Designing a nanobody against a Bacillus WYL domain-containing protein

The target is a WYL domain-containing protein from an unclassified Bacillus, and the sequence here may be only one domain of it. WYL domains are found in many bacterial transcription regulators. The binder is a nanobody, a single antibody domain that reaches its target mainly through three loops, CDR1, CDR2 and CDR3. Residues are numbered sequentially along each chain, not by an antibody scheme.

Target: MNSTLLRSLKEDSLLEIIYLSEKGQVSQRRIQVLDLTEEYVRAYCFLRKTNRTFKISNILSCRISSQRYKYSG
Starting design: QVQLQESGGGLVQPGGSLRLSCTASESDAIFYSRGWYRQISGKERELVARINSSGSYTDYSDSVKGRFTITRDNTKNTVYLQMNSLKRGDTAVYYCNARAIRDNERISIWGQGTQVTVSS

Structure prediction before any mutation:
């Protein structure tokens, strides 16, 4: 788990995660990891269209997803 | 519209040093990645170094590890590449890159490039 999160941070790779909310709901999220601590992932969540903090212990699975960038400038 | 401006390129002897700078026109926190790539004549653009938003993680190509250091100064919206122990094989156009999220999409923004030439 943590090695995949670290690799995503280093490589700017998009992640797909399965996340367990505090209310016990399970959802699939696409995220761009921005930063990591020992307990939390700070990431942009494409479902919510905003930055969020995910508790690492509540990430049930994660995998790196390939996606091309749009050209800008 | 976001613009990236590189500076610091030039001519240097083998074994010498240069420091490249890349300043962004915006300081928006949507920049989750800053980096340097290079294009050696006749080759595709390749990664040199990248740094995340907080500066806690860096990634370097194997060819520059131990010689190049990427840093960022958030107060100046600027990323630096310190290039030490330069070799003739480092001759390239160096491009800075920033990655951002706009309108729920990941975008990649490039500077115009700066020439680094290592020659005796």
């Amino acid at each position: 788990m943590n090695s995949t999160l670290l690799r995503s941070l280093k490589e700017d790779s998009l992640l797909e995660i399965i996340y367990l909310s505090e209310k016990g709901q399970v959802s699939q999220r696409r995220i761009q990891v921005l930063d990591l601590t020992e307990e939390y992932v700070r990431a942009y969540c494409f479902l919510r269209k905003t930055n969020r903090t995910f508790k690492i212990s509540n990430i049930l699975s994660c995998r790196i997803s390939s996606q091309r960038y749009k050209y800008s400038g | 519209q976001v613009q990236l401006q590189e500076s610091g390129g030039g001519l240097v002897q083998p074994g010498g040093s240069l420091r490249l700078s890349c300043t962004a026109s915006e300081s928006d926190a949507i920049f989750y990645s800053r980096g340097w790539y290079r294009q050696i004549s006749g080759k595709e653009r390749e990664l040199v170094a990248r740094i995340n938003s907080s500066g806690s993680y860096t990634d370097y190509s194997d060819s520059v590890k131990g010689r190049f250091t990427i840093t960022r100064d958030n107060t100046k919206n600027t990323v630096y590449l310190q290039m030490n122990s330069l070799k003739r094989g480092d001759t390239a156009v160096y491009y800075c890159n920033a990655r951002a999220i706009r309108d729920n999409e990941r975008i990649s923004i490039w500077g115009q490039g700066t020439q680094v030439t290592v020659s005796s």

The site combines the end of a helix (L9, K10, E11), the loop after it (D12, S13, L14), neighboring strands (Q32 to D35, R42, Y44, K49, N51), F46 in a loop, and a late loop from Q67 to S72. It is mixed in character: L34, Y44 and F46 offer greasy or aromatic surface, D12 and D35 are negative, and K10, R42, K49 and K70 are positive.

In the starting model, CDR1 and CDR2 lie over the helix end and L34 to D35, while CDR3 runs between F46 and the late loop. Structures and rankings alike are computed predictions, and only experiments could confirm them. Each variant below is made from the best design so far and compared with it.

1. The first variant is S53V/I107V, and it ranks about the same, so the starting design stays. S53, in CDR2, has only slight contact with the target's L34, D35 and R42; V53 packs against L34. I107, in CDR3, lies near Y69, K70 and S72, and V107 packs on K70. Elsewhere, the binder's R50 loses its packing on D12. The likely reading is that small gains and losses cancel.

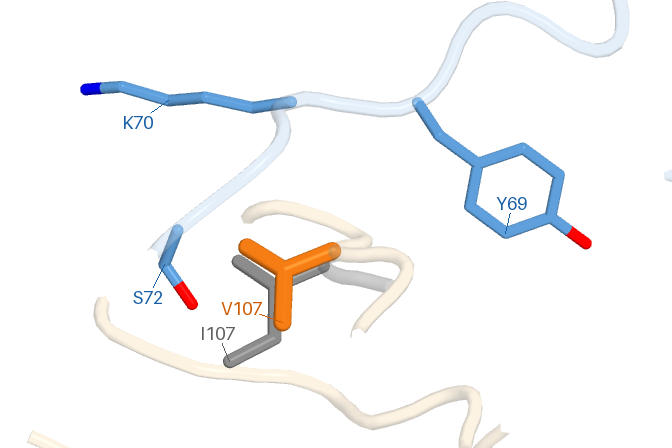
Close-up of I107V near the target's Y69, K70 and S72, with the old side chain in gray, the new one in orange and the target's residues in blue. The close-ups each come from a single predicted structure, whose polar contacts are dashed; some don't hold up in repeat predictions, and the text doesn't count them.

2. Next comes S54G/S108D, which ranks better and becomes the best design so far. In CDR2, S54 gives up its hydrogen bond to D35, since glycine has no side chain to make one. In CDR3, residue 108 moves from packing on Y69 to packing on Y71, and its backbone pairing passes from K70 to S72. The binder's I30 now packs on L34 and Y44, while Y32 loses L34 and its hydrogen bond to Y69. The new greasy contacts of I30 may help, but the two edits cannot be credited separately.

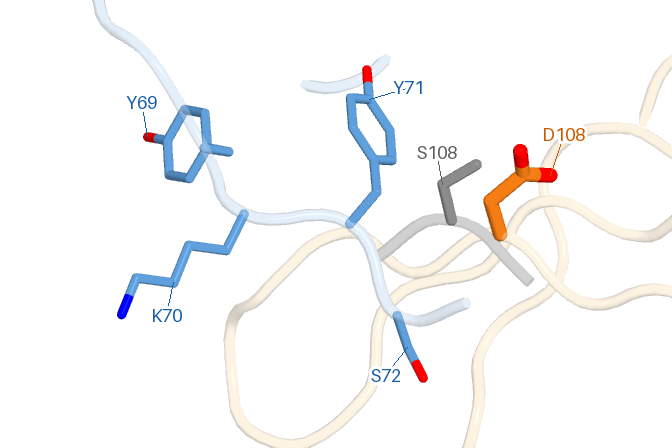
Close-up of S108D with the target's Y69, K70, Y71 and S72.

3. Y32R/I101V ranks far worse, and the best design so far is kept. Y32, in CDR1, packs on D12 and Q32; I101, in CDR3, packs on Q32, Y44 and F46. The variant's placement is too uncertain for its new contacts to be read. One plausible factor is that V101, being smaller, covers less of the greasy surface, but the charge brought in at 32 could matter as much.

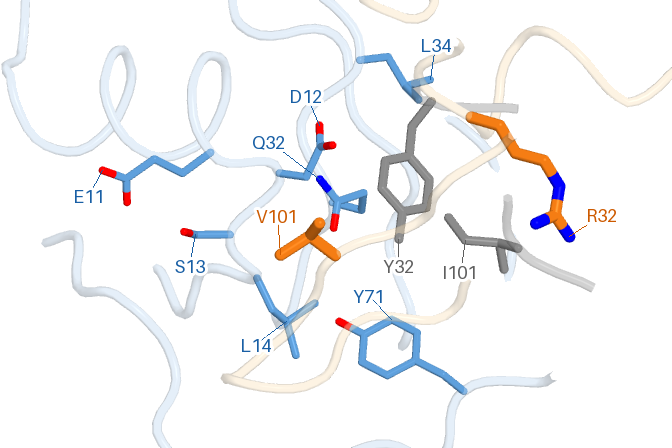
Close-up of Y32R/I101V, with the variant laid onto the earlier design's pose, near the target's D12, L14, Q32 and L34.

4. Y32R/S33G pairs the same arginine with a different neighbor in CDR1. It ranks far worse and is dropped. R32 packs on Y71 instead of D12 and Q32. S33 hydrogen-bonds to D12, and G33 still reaches D12, now through its backbone. The whole binder sits differently, so a contact-by-contact comparison explains little, and neither edit can be singled out.

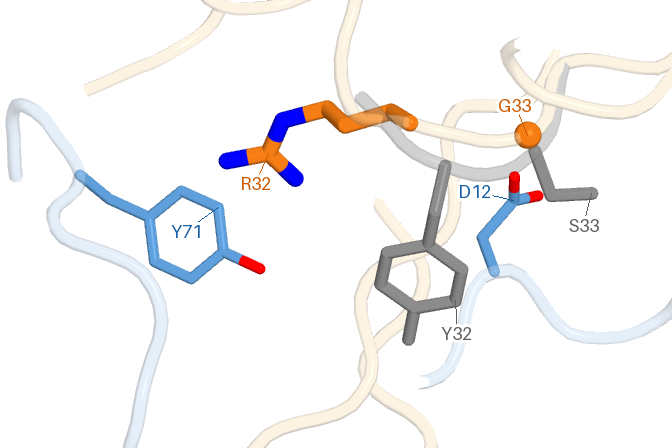
Close-up of Y32R/S33G, with the old binder laid onto the new pose, showing the target's D12 and Y71.

5. In CDR3, N104R/R106N ranks far worse, leaving the best design so far in place. N104 hydrogen-bonds to Y44 and to the backbone of F46, and packs on F46 and K49. R106 hydrogen-bonds to Q32 and to the backbone of D12, and packs on L14 and F46. The model gives no reliable placement for the variant. A likely difficulty is that R104 brings positive charge toward K49, while N106 is too short to replace all that the arginine does.

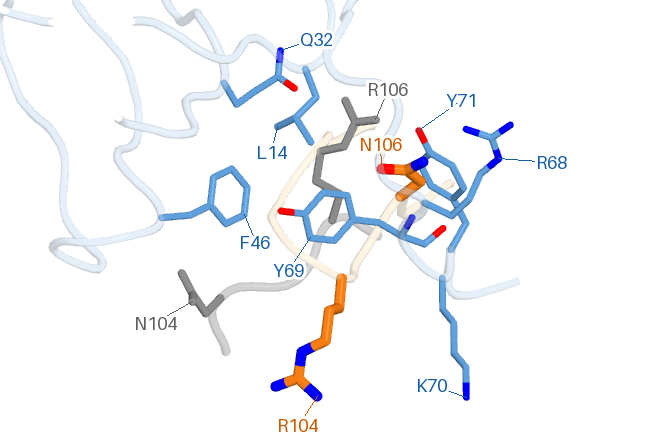
Close-up of N104R/R106N, with the variant laid onto the earlier design's pose, near the target's L14, Q32, F46 and Y69.

6. I107Y is a single edit in CDR3, and its rank is about the same, so it is not carried forward. I107 packs on S72; Y107 packs on K70 and Y71 instead. An aromatic ring can rest well against both, yet the exchange brings no predicted advantage, which suggests that this position is tolerant.

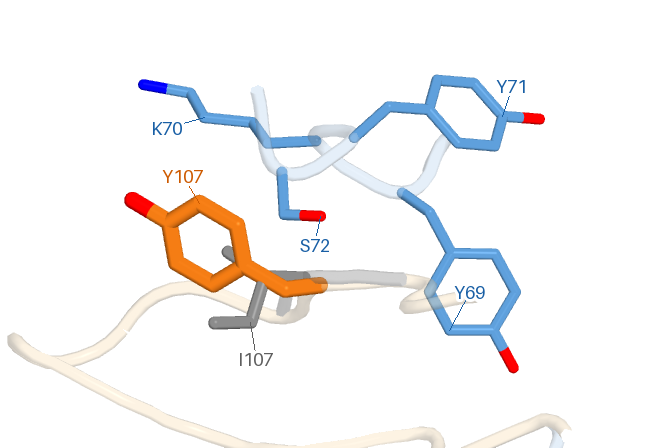
Close-up of I107Y with the target's Y69, K70, Y71 and S72.

7. N52Y/D108E ranks worse and is set aside. In CDR2, N52 packs on L9 and hydrogen-bonds to the backbone of L34; Y52 packs on L9 and K10 but loses that bond. In CDR3, E108 still packs on Y71 but no longer pairs with the backbone of S72. R50 also loses its salt bridge with D12 and its bond to the backbone of K10. Y32 gains a hydrogen bond to D12, but a neutral tyrosine probably cannot make up for the lost charge pair.

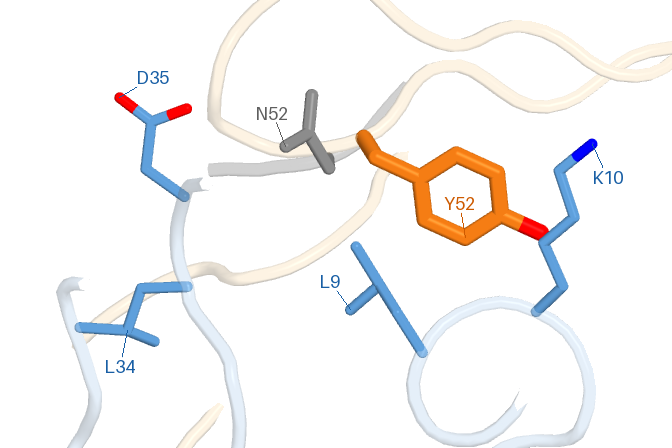
Close-up of N52Y with the target's L9, K10, L34 and D35.

8. With S53R/D108S, the rank is worse, and the best design so far remains. S53 packs on L34 and hydrogen-bonds to R42, whereas R53 only brushes L34 and N51. S108 returns to Y69 and gives up the pairing with S72. I30 loses both L34 and Y44, although Y32 gains L34 and R99 gains a hydrogen bond to Y69. Arginine at 53 is probably a poor neighbor for R42, since both are positive.

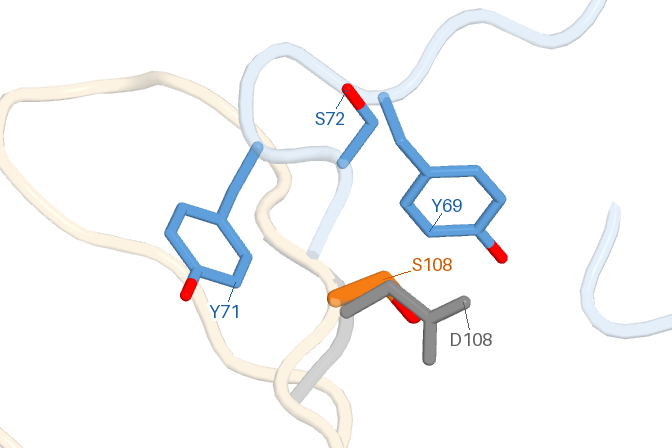
Close-up of D108S with the target's Y69, Y71 and S72.

9. I30N/R99T changes CDR1 and CDR3 together; it ranks far worse and goes no further. I30 packs on L34 and Y44, and R99 forms a salt bridge with D12. Neither N30 nor T99 keeps a steady contact. The pose shifts, and Y32 and S33 lose their hold on D12 as well. Threonine has no charge to offer D12, which may be part of the loss, but the edits are not separated.

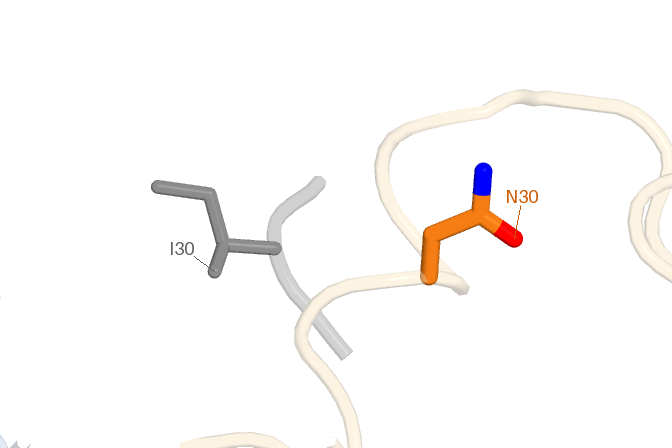
Close-up of I30N, with the old binder laid onto the new pose and no target residue close enough to be drawn.

10. I30L/G54T ranks worse, so nothing changes in the best design so far. L30 loses steady contact with the target, although leucine is as greasy as isoleucine. T54 makes a hydrogen bond to D35, where G54 has only slight contact. Meanwhile N52 loses L9, S53 loses L34 and D108 loses Y71. The added bond to D35 apparently does not compensate for these losses.

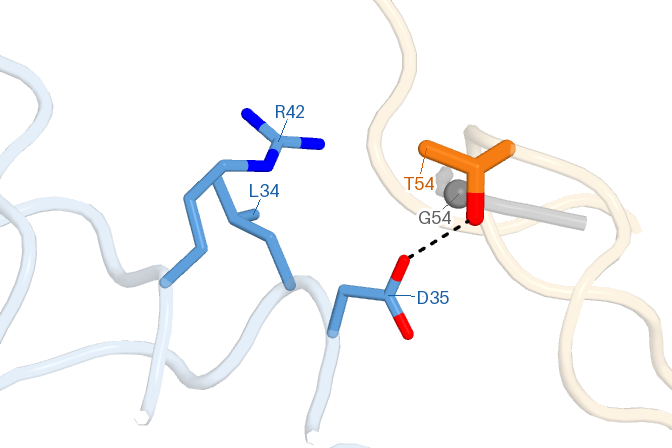
Close-up of G54T with the target's L34, D35 and R42.

11. Y32D/D108S also ranks worse and is not kept. D32 has no steady contact where Y32 packs on D12 and Q32. S108 packs on Y69 and pairs with the backbones of K70 and S72, so that strand-like pairing survives. I30 loses L34, and R50 loses its bond to the backbone of K10. A negative side chain at 32 is probably unwelcome beside the negative D12.

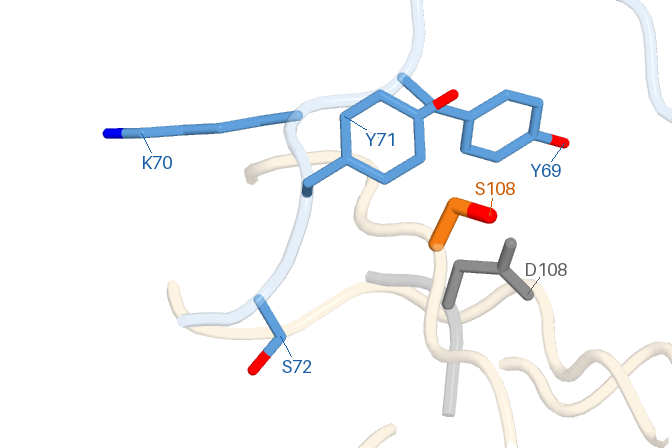
Close-up of D108S with the target's Y69, K70, Y71 and S72.

12. I101W, a single edit in CDR3, ranks far worse, and I101 stays. The isoleucine packs on Q32, Y44 and F46. No dependable placement emerges for the tryptophan, so its contacts cannot be compared. The surface there is partly aromatic, but the much larger side chain may simply not fit.

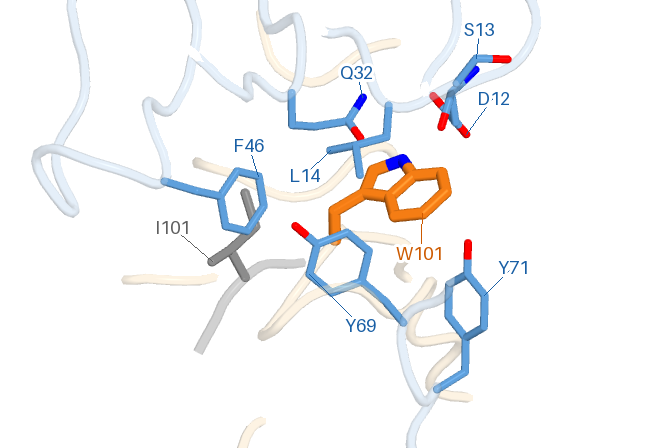
Close-up of I101W, with the variant laid onto the earlier design's pose, near the target's L14, Q32, F46 and Y69.

13. For I30F/I107S the rank is worse, and the variant is dropped. F30 keeps L34 but loses Y44, while S107 still packs on S72 as I107 does. S53 loses its hydrogen bond to R42, and D108 loses Y71. Phenylalanine is greasy too, so its bulk or shape may be what suits this spot less well, though I107S could also contribute.

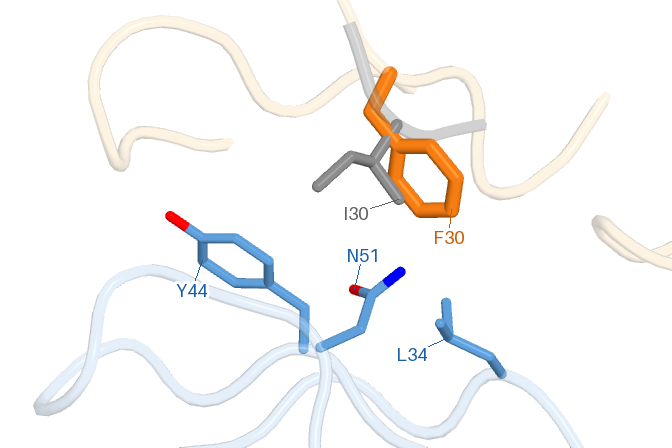
Close-up of I30F with the target's L34, Y44 and N51.

14. D28N/S53N ranks better and becomes the best design so far. Residue 28, in CDR1, has no steady contact with the target before or after. N53 packs on L34 and hydrogen-bonds to R42, just as S53 does. The listed contacts therefore do not explain the improvement, and the credit cannot be divided between the edits.

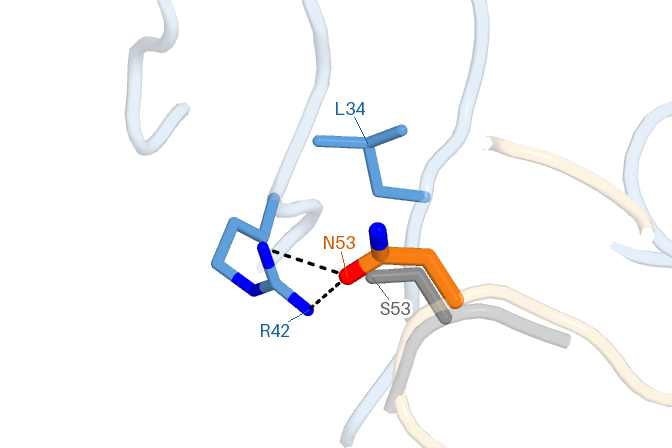
Close-up of S53N with the target's L34 and R42.

15. Y32R/G54R ranks far worse, and the previous design stands. R32 looks busy: it forms a salt bridge with D12, packs on Q32, L34 and Y69, and hydrogen-bonds to Y69. Yet R50 loses its own salt bridge with D12, S33 loses its hydrogen bond there, and I30 loses L34. G54 pairs with the backbone of L34, while R54 lies close to R42, where two positive charges likely repel.

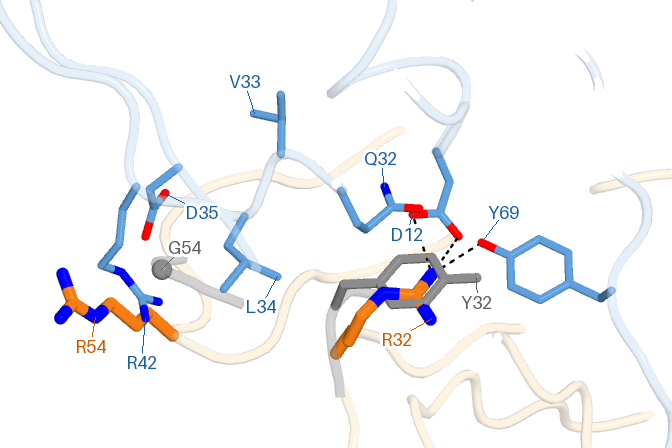
Close-up of Y32R/G54R with the target's D12, L34, D35, R42 and Y69.

16. Y32V, alone this time, ranks better and is carried forward. V32 keeps the packing on D12 and Q32 and adds L34, while N52 loses a hydrogen bond to D35. As the only edit, it earns the credit for the predicted gain. A compact, greasy side chain probably suits L34 here.

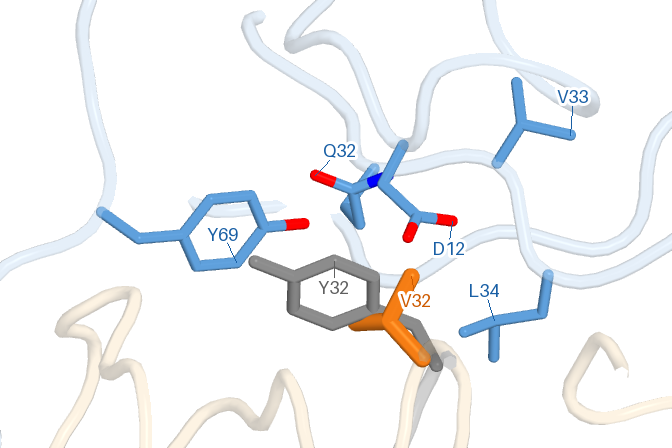
Close-up of Y32V with the target's D12, Q32, L34 and Y69.

17. R99N, another single edit, ranks worse and is not adopted. R99 packs on D12 and Y69 and forms a salt bridge with D12. N99 still packs on D12 and hydrogen-bonds to it, but has no charge to pair with it. R106 also loses F46, Y69 and the backbone of Q67. Losing the charge pair is the likeliest reason for the lower rank.

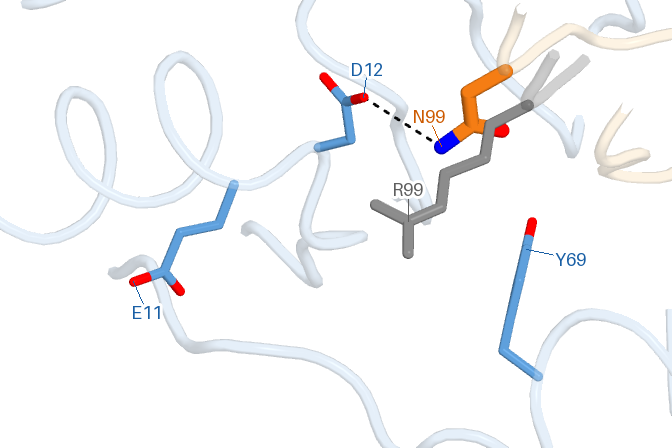
Close-up of R99N with the target's E11, D12 and Y69.

The overall best is therefore the Y32V variant, which carries D28N, Y32V, S53N, S54G and S108D. It ranks far better than the starting design, and its interface is predicted with confidence.

Final design: QVQLQESGGGLVQPGGSLRLSCTASESNAIFVSRGWYRQISGKERELVARINNGGSYTDYSDSVKGRFTITRDNTKNTVYLQMNSLKRGDTAVYYCNARAIRDNERIDIWGQGTQVTVSS

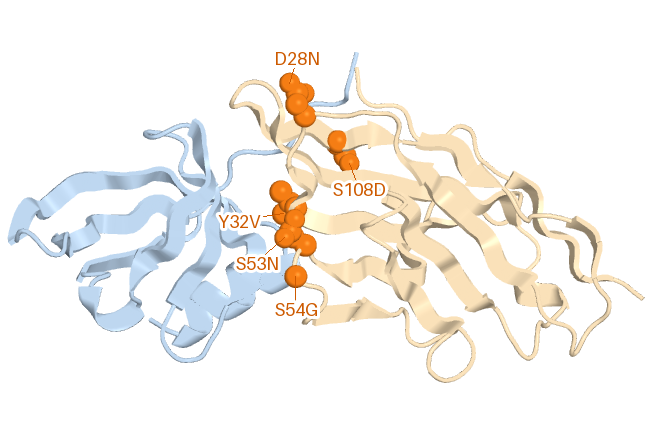
The whole final complex, with the target in pale blue, the binder in pale orange and the side chains that differ from the start as orange spheres.

What does this target want from a binder? The predictions favor positive side chains facing D12: R50 and R99 both form salt bridges with it, and a neutral asparagine at 99 ranks worse. They favor greasy side chains over L34, Y44 and F46. Isoleucine is the best choice tried at 30 and 101, although most replacements there came with a second edit; at 101, tryptophan alone fares far worse. At 32, compact valine beats tyrosine, while variants with arginine or aspartate all rank lower, always alongside another edit.

Near R42, a small or neutral polar residue at 53 and glycine at 54 look safest, and arginine at either is best avoided. In CDR3, N104 and R106 bridge F46, Q32 and the late loop, and the one variant that changes both fares far worse. Aspartate at 108 belongs to every improved design, though its own share is unproven. Position 107 tolerates valine or tyrosine without clear benefit. Finally, an added contact is no guarantee: R32 and T54 both gain bonds in variants that rank lower.